# Fitting a helical minibinder to a DUF6630 protein

A surface that mixes hydrocarbon with charge poses a chemical problem: a binder must cover the nonpolar patches without stranding polar groups away from water. The target here, a DUF6630 domain-containing protein from Chryseobacterium, offered such a surface across helices, strands and a pair of loops. All structures and binding effects below were predicted by computation, and none was measured.

Target sequence: MEKYLRILKSFISDPRDYQEIERDFANLYNFPDEYIEHSGRLITKSDDFLWIGMVDLLLKYGYAFEVDWKEDCEVAEELLSKLFVKHNIQYTSDININQDMELDEYFSLVNKELIRHGYYRVYAMEIASDSYVVALGNIGYFQDIVDLDARVNLY

Starting binder, 76 residues: SSLDEFDAEQIEDIEERAEKIEAMIEESGDEEEKEELKKLLKSLKAMVEYYENRIAERAEARRRGRGGSYRRRYRR

Predicted starting complex, target first:
């Protein structure tokens, strides 16, 4: 359980939200059958349901978003702006989106701009899906993320 | 590739920040501040290694004729 809480800490900037998510994750950890049955993701006990459940908590509390890999970059831009607001980050994008731009290119461009704008970066969380799960993580926790689980990828 | 260019630019920024943090550690007279700065510096160095490894992995995949790690995740 400690691994997941350390990863969660890197993506959650409000301590009150962290306390709620920590409690919800403890419930998931202790009573996984209720999550598996009601997740809506067609998961089983043989899947890594703790990982997926951790990601679902980030989604539920607005610390991540999920987009289809084919989604328009303009939609991703709008969703990412909500993440910036969630973290109280003032950021105005200078990226010119074009019709041929892939989502992973878009997120990498955002990280290039974020070089000049504090400690947050865009990460992907792998859940074996056709979608991107995207979150903002504080680089002060970087070793806790990448050393603990390879399913978190920095853009 | 353009992804390698993005990673290389991230490395450059992180190395600049690391140099500033190293200077702050050298000038600090507060052991608690030094320890916090050393932890941040360790994280920044780990991020540089992360991007360097990813660039190297992509270069190795191109020599074999594949963009392996990049396409493995998103081909599904």
């Amino acid at each position: 359980m400690e691994k997941y809480l350390r990863i969660l800490k890197s993506f959650i900037s409000d301590p009150r939200d962290y306390q709620e998510i920590e409690r919800d994750f403890a419930n998931l950890y202790n009573f996984p059958d209720e999550y598996i049955e009601h997740s809506g993701r067609l998961i089983t006990k043989s899947d890594d349901f703790l990982w997926i459940g951790m990601v679902d908590l980030l989604l539920k509390y607005g610390y991540a978003f999920e987009v289809d890999w084919k989604e328009d970059c303009e939609v991703a831009e709008e969703l990412l702006s909500k993440l910036f607001v969630k973290h109280n980050i003032q950021y105005t994008s200078d990226i010119n989106i074009n019709q041929d731009m892939e989502l992973d290119e878009y997120f990498s461009l955002v990280n290039k701009e974020l070089i000049r704008h504090g400690y947050y970066r865009v990460y992907a969380m792998e859940i074996a899906s056709d979608s991107y799960v995207v979150a903002l993580g504080n680089i002060g926790y970087f070793q806790d993320i990448v050393d603990l689980d390879a399913r978190v990828n920095l853009y | 590739s353009s992804l390698d260019e993005f990673d290389a630019e991230q490395i450059e920024d992180i190395e600049e920040r690391a140099e500033k943090i190293e200077a702050m550690i050298e000038e600090s007279g507060d052991e608690e501040e030094k320890e916090e700065l050393k932890k941040l510096l360790k994280s920044l160095k780990a991020m540089v290694e992360y991007y360097e490894n990813r660039i190297a992995e992509r270069a190795e995949a191109r020599r074999r004729g594949r963009g392996g790690s990049y396409r493995r995740r998103y081909r599904r």

The binder's first helix initially lay along the target's Ser108, Leu109, Lys112 and Ile115, while its second covered the target's Ile139, Phe142 and Leu154. Each mutant was made from, and compared with, the best design so far, called the working design. Replacements always refer to the binder.

## R73P and Y74N

Together, R73P and Y74N were predicted to be neutral and were dropped. In the binder's tail, Arg73 had grazed the target's Glu126, and Tyr74 had lacked a steady partner. Pro73 rested on the target's Trp69 and Asn74 brushed its Ser129, Ser131 and Tyr132, to no evident advantage.

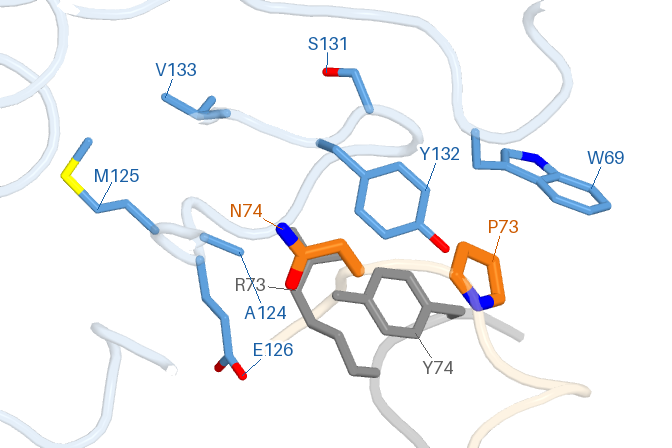
R73P and Y74N with target Trp69, Glu126, Ser131 and Tyr132, showing old side chains in gray, new ones in orange and target residues in blue. Here and below, any dashes link polar atoms that lie close in one sampled model; the text follows the consensus of the predictions, so the two can differ.

## L40I

The calculation favored L40I, which became the working design. Leu40, in the second helix, had made no lasting target contact, whereas Ile40 lay against the target's Tyr119. Branching nearer the backbone may have suited that ring. The pose also shifted, ending a close approach between the positive charges of binder Arg17 and target Arg121.

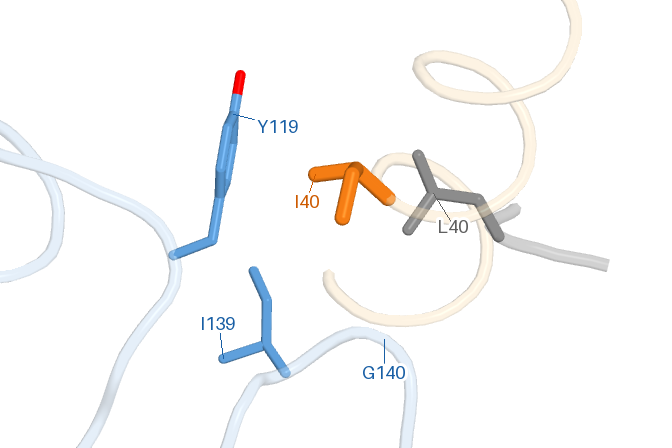
L40I with target Tyr119, Ile139 and Gly140.

## Y70W

Y70W left the predicted binding about the same and was not kept. Neither aromatic side chain in this tail position held on to the target, although binder Arg17 gained a hydrogen bond to target Tyr119.

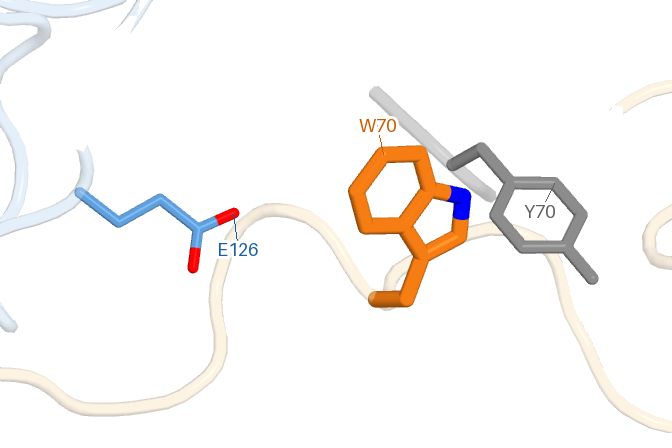
Y70W with target Glu126, the old binder overlaid on the new pose.

## F6Y and L44D

The mutant carrying F6Y and L44D was neither favored nor disfavored, so the working design stood. In the first helix, Tyr6 covered the target's Glu105, Ser108 and Leu109, as Phe6 had. In the second, Leu44 had only skimmed the target's Ile115 and Ile139, and Asp44 skimmed Ile139. Such light contact may explain why a charge was tolerated.

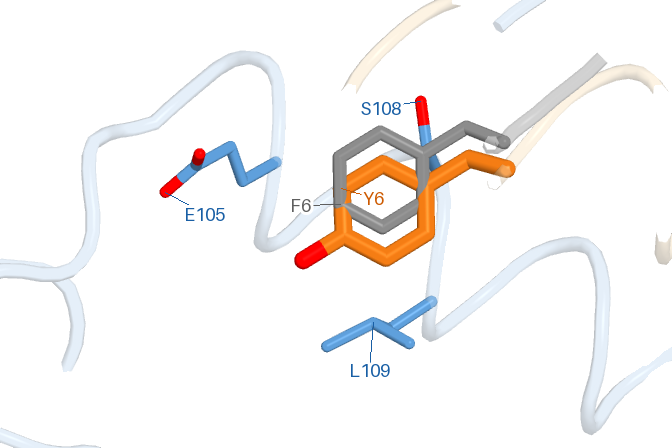
F6Y with target Glu105, Ser108 and Leu109.

## R76Y

R76Y was neutral by the model and was set aside. The binder's terminal Arg76 had sat near the like charge of target Arg41, while Tyr76 leaned on target Ala128. Relieving an apparent repulsion at a probably mobile chain end achieved little.

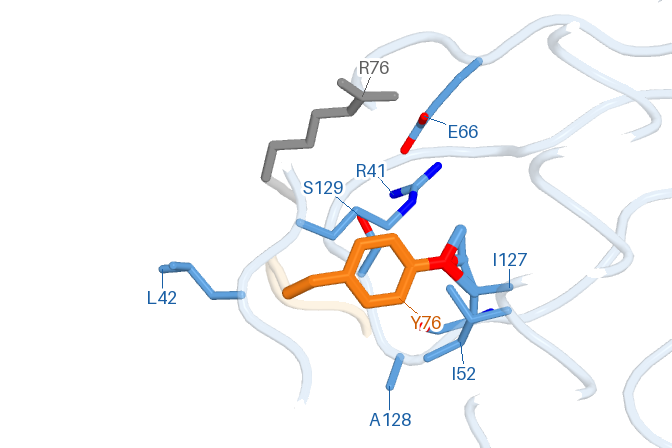
R76Y with target Arg41 and Ala128, the old binder overlaid on the new pose.

## A46T and R71Y

Combining A46T with R71Y was predicted to be deleterious, and both were discarded. Binder Ala46 had sat against target Phe142, while Arg71 in the tail had no regular partner. The mutant could not be placed with confidence. Threonine, which is bulkier and less suited to helices, may have crowded the ring, but neither replacement was tested alone.

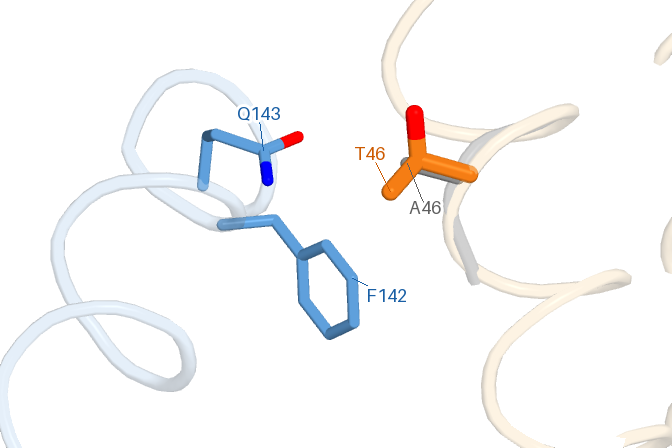
A46T with target Phe142 and Gln143.

## D13L

D13L was expected to give a stronger binder and was carried forward. Asp13, in the first helix, had by then formed a salt bridge with target Lys112. Leu13 instead packed against both Lys112 and Ile115 of the target, and binder Glu9 took over the salt bridge. Lysine has a hydrocarbon stem beneath its charge, so this arrangement plausibly satisfied both parts.

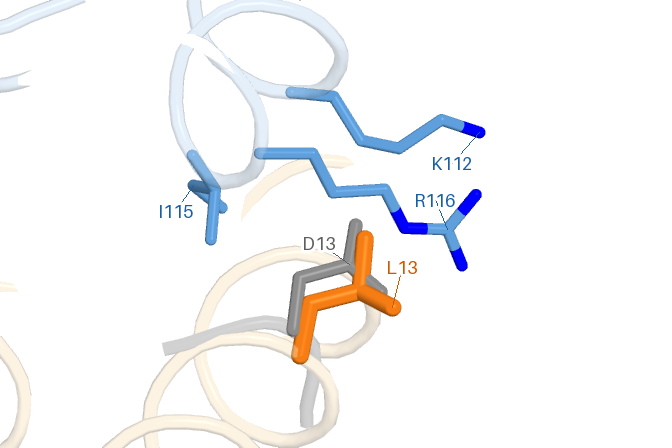
D13L with target Lys112, Ile115 and Arg116.

## M47A

The calculation strongly disfavored M47A, and methionine stayed. Met47 had reached from the second helix to the target's Arg121, Ile139 and Phe142, and with alanine no reliable pose emerged. This particular working design apparently depended on that packing.

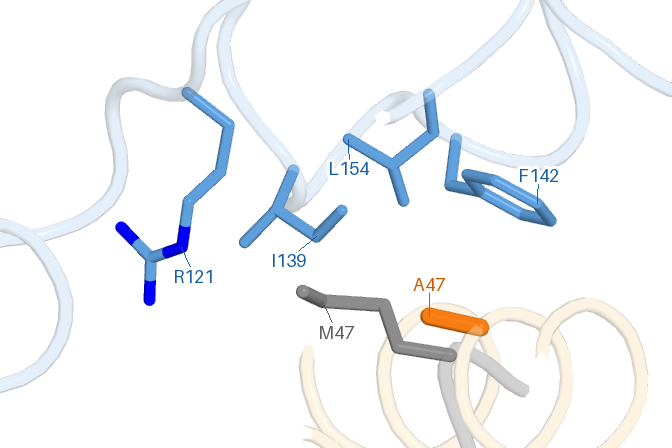
M47A with target Arg121, Ile139, Phe142 and Leu154.

## M47F

M47F was far less likely to bind, by the model, and was rejected. Its placement was too uncertain to show what replaced methionine's contacts. A rigid ring may have fitted poorly among the target's Arg121, Ile139 and Phe142, where a flexible chain could adapt.

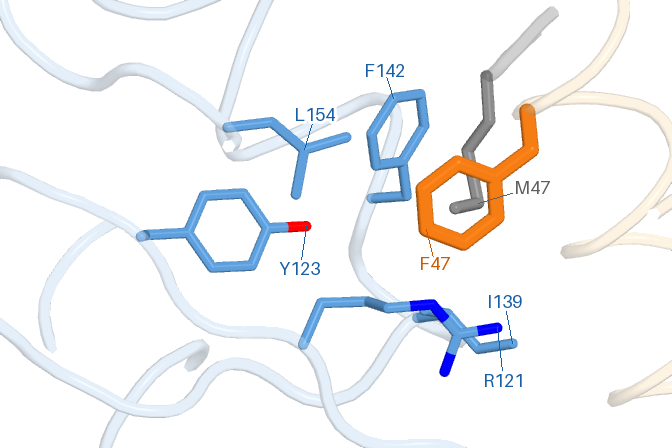
M47F with target Arg121, Ile139, Phe142 and Leu154.

## R17Q

R17Q was predicted to be beneficial and joined the working design. Arg17, in the first helix, had only brushed the target's Ile115 and Tyr119. Gln17 packed against Ile115 and hydrogen-bonded to its backbone and to target Arg121. An uncharged amide can donate and accept hydrogen bonds, which probably suited this positive neighborhood. As the pose shifted, binder Ile21, Lys39 and Ile40 met target Tyr119, Gly140 and Ile139, respectively.

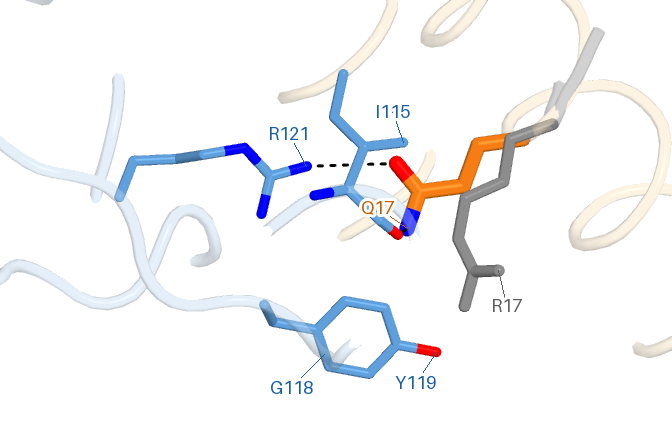
R17Q with target Ile115, Gly118, Tyr119 and Arg121.

## S43N

S43N was inferior by the score and was not retained. Ser43, in the second helix, had hydrogen-bonded to the backbone of target Ile139. Asn43 pressed on the target's Ile139 and Gly140 without that bond, and binder Gln17 lost its bond to the backbone of target Ile115. The gap seemed to suit a short hydroxyl side chain.

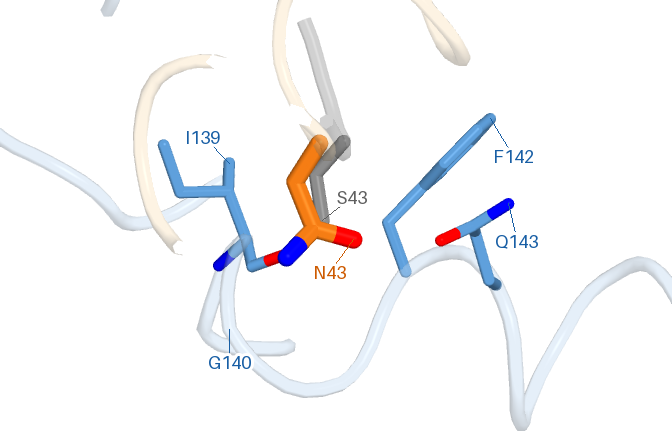
S43N with target Ile139, Gly140 and Phe142.

## F6I and M47A

With F6I and M47A together, the mutant was expected to be a much stronger binder, and it became the working design. Ile6 kept phenylalanine's contacts with target Ser108 and Leu109 but left Glu105, while binder Leu3 settled onto target Asp104 and Glu105. Ala47 only grazed the target's Ile139, Phe142 and Leu154, against which Met47 had packed.

M47A alone had been strongly disfavored, but this mutant also carried Gln17 and Ile6. Perhaps two smaller side chains let the helices seat better together. The contacts did not settle the matter, and neither replacement could take sole credit.

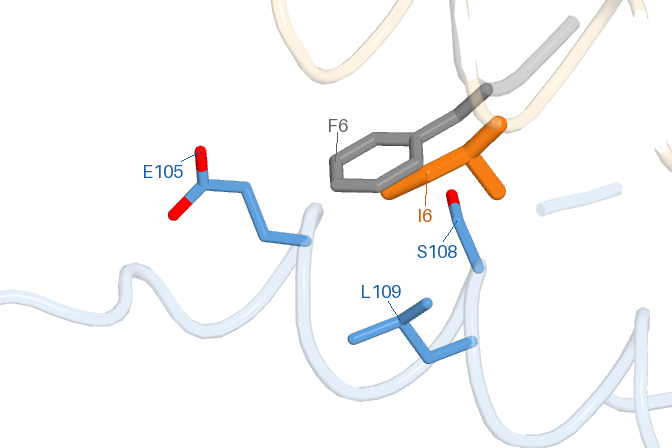
F6I with target Glu105, Ser108 and Leu109.

## I21A

The model registered little change for I21A, and isoleucine remained. Shortening this side chain in the first helix reduced its packing against target Tyr119 to a light touch, suggesting that the contact was dispensable.

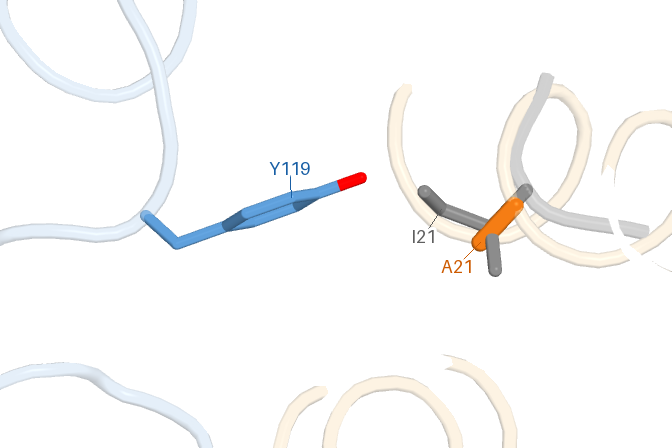
I21A with target Tyr119.

## I14V

I14V was predicted to be neutral and was not adopted. Valine, one carbon shorter, still reached target Ile115 from the first helix, so either branched side chain seemed adequate.

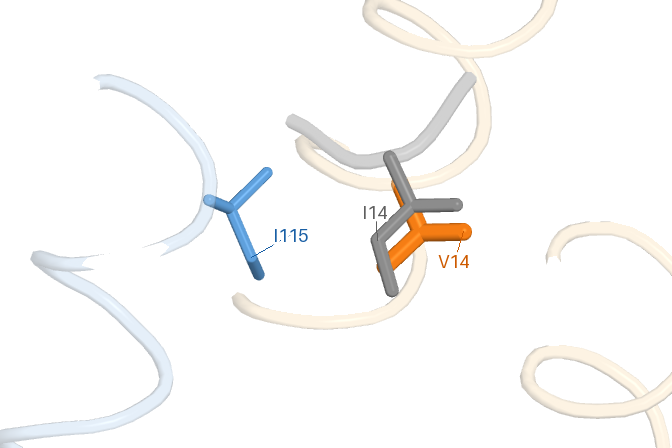
I14V with target Ile115.

## A47R

A47R was disfavored by the calculation, so alanine stayed. Arg47 packed against the target's Ile139 and Phe142, which Ala47 had merely skimmed, but brought its positive charge near target Arg121. The pose moved, and binder Gln17 lost its packing on target Ile115 and Tyr119 and its bond to the Gly118 backbone. Repulsion and bulk probably outweighed the added contact.

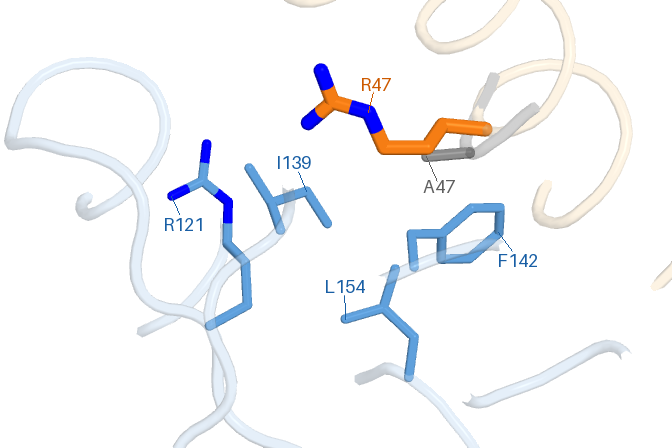
A47R with target Arg121, Ile139 and Phe142.

## R75T

R75T made no clear difference to predicted binding and was left out. Arg75 in the tail had no consistent partner, and Thr75 scarcely reached target Asp104.

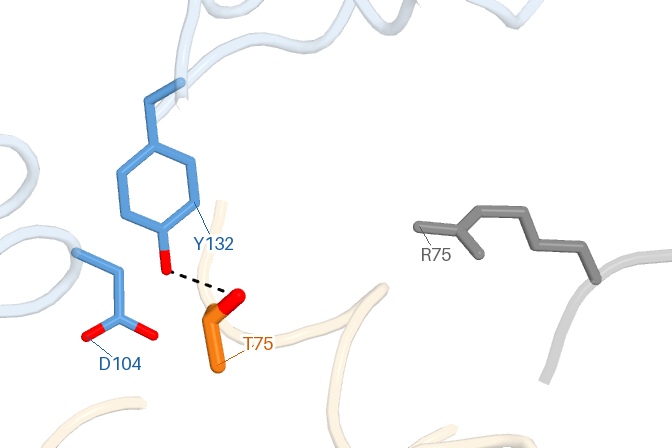
R75T with target Asp104 and Tyr132, the old binder overlaid on the new pose.

## S2A and L44Y

The pairing of S2A and L44Y was level with the working design by the score, and it was not kept. Ala2, at the start of the first helix, lost serine's hydrogen bond to target Glu105, while Tyr44 lay against target Ile139 as leucine had. In a shifted pose, binder Gln17 gave up its backbone hydrogen bonds but met target Arg116, which also formed a salt bridge with binder Glu16. These changes may have balanced out.

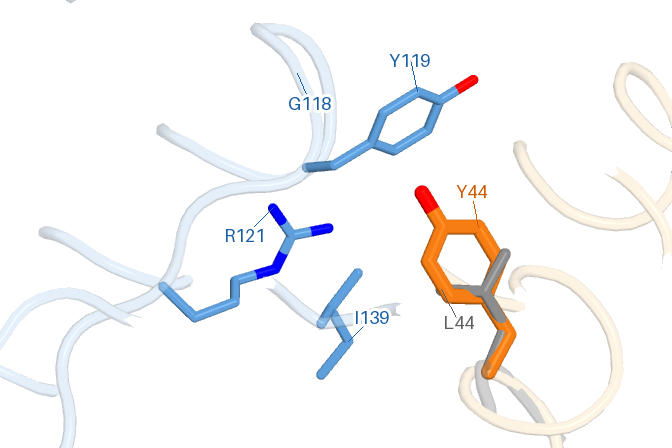
L44Y with target Gly118, Tyr119, Arg121 and Ile139.

## K42R

For K42R the calculation was indifferent, and lysine remained. Lys42, in the second helix, had rested on target Gln143, whereas arginine kept the charge but hardly made contact. That packing seemed to matter little.

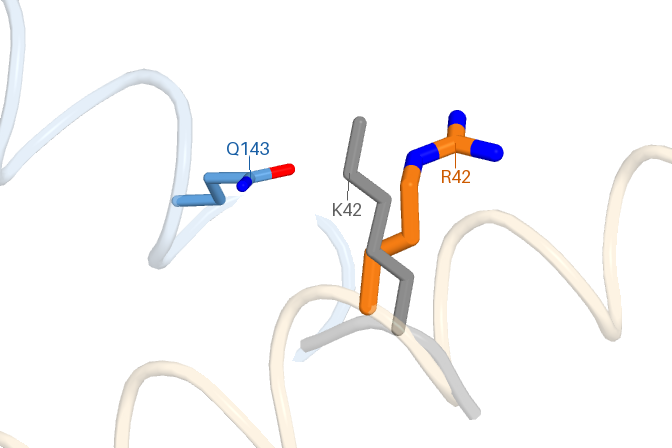
K42R with target Gln143.

## What the target asked of a binder

The best design carried F6I, D13L, R17Q, L40I and M47A. It had a confidently modelled interface and was predicted to be a far stronger binder than the starting design.

Final sequence: SSLDEIDAEQIELIEEQAEKIEAMIEESGDEEEKEELKKILKSLKAAVEYYENRIAERAEARRRGRGGSYRRRYRR

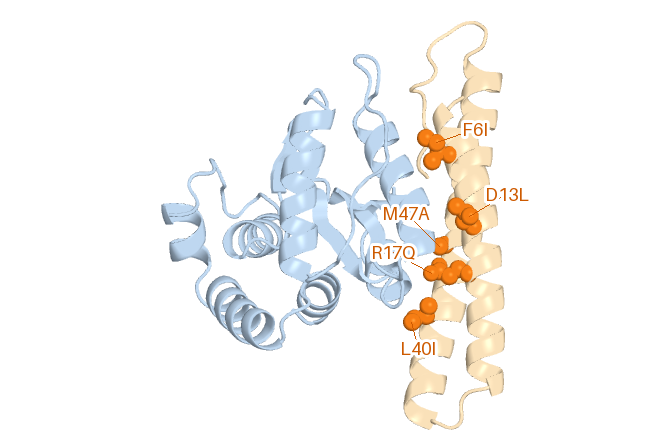
The final complex, with the target in pale blue, the binder in pale orange and the side chains that differ from the start as orange spheres.

Along the binder's first helix, the predictions favored aliphatic packing: Leu13 against target Lys112 and Ile115, with binder Glu9 meeting the lysine's charge, and Ile6 against target Ser108 and Leu109. At binder position 17 they favored an uncharged amide that could bond to the target's backbone and Arg121.

Along the second helix, they favored Ile40 against target Tyr119 and a small hydroxyl at 43 for the backbone of target Ile139. Ala47 was favored only in the design that also had Ile6 and Gln17. Binder Tyr50, Tyr51 and Arg54 hydrogen-bonded to the backbone of target Leu154 and Tyr155, although no mutant tested their importance.

The calculations argued against positive charge near target Arg121, phenylalanine at binder position 47, asparagine at 43 and, less certainly, threonine at 46. The replacements tried at binder positions 14, 21, 42 and 44 offered no predicted gain, and neither did those in the tail.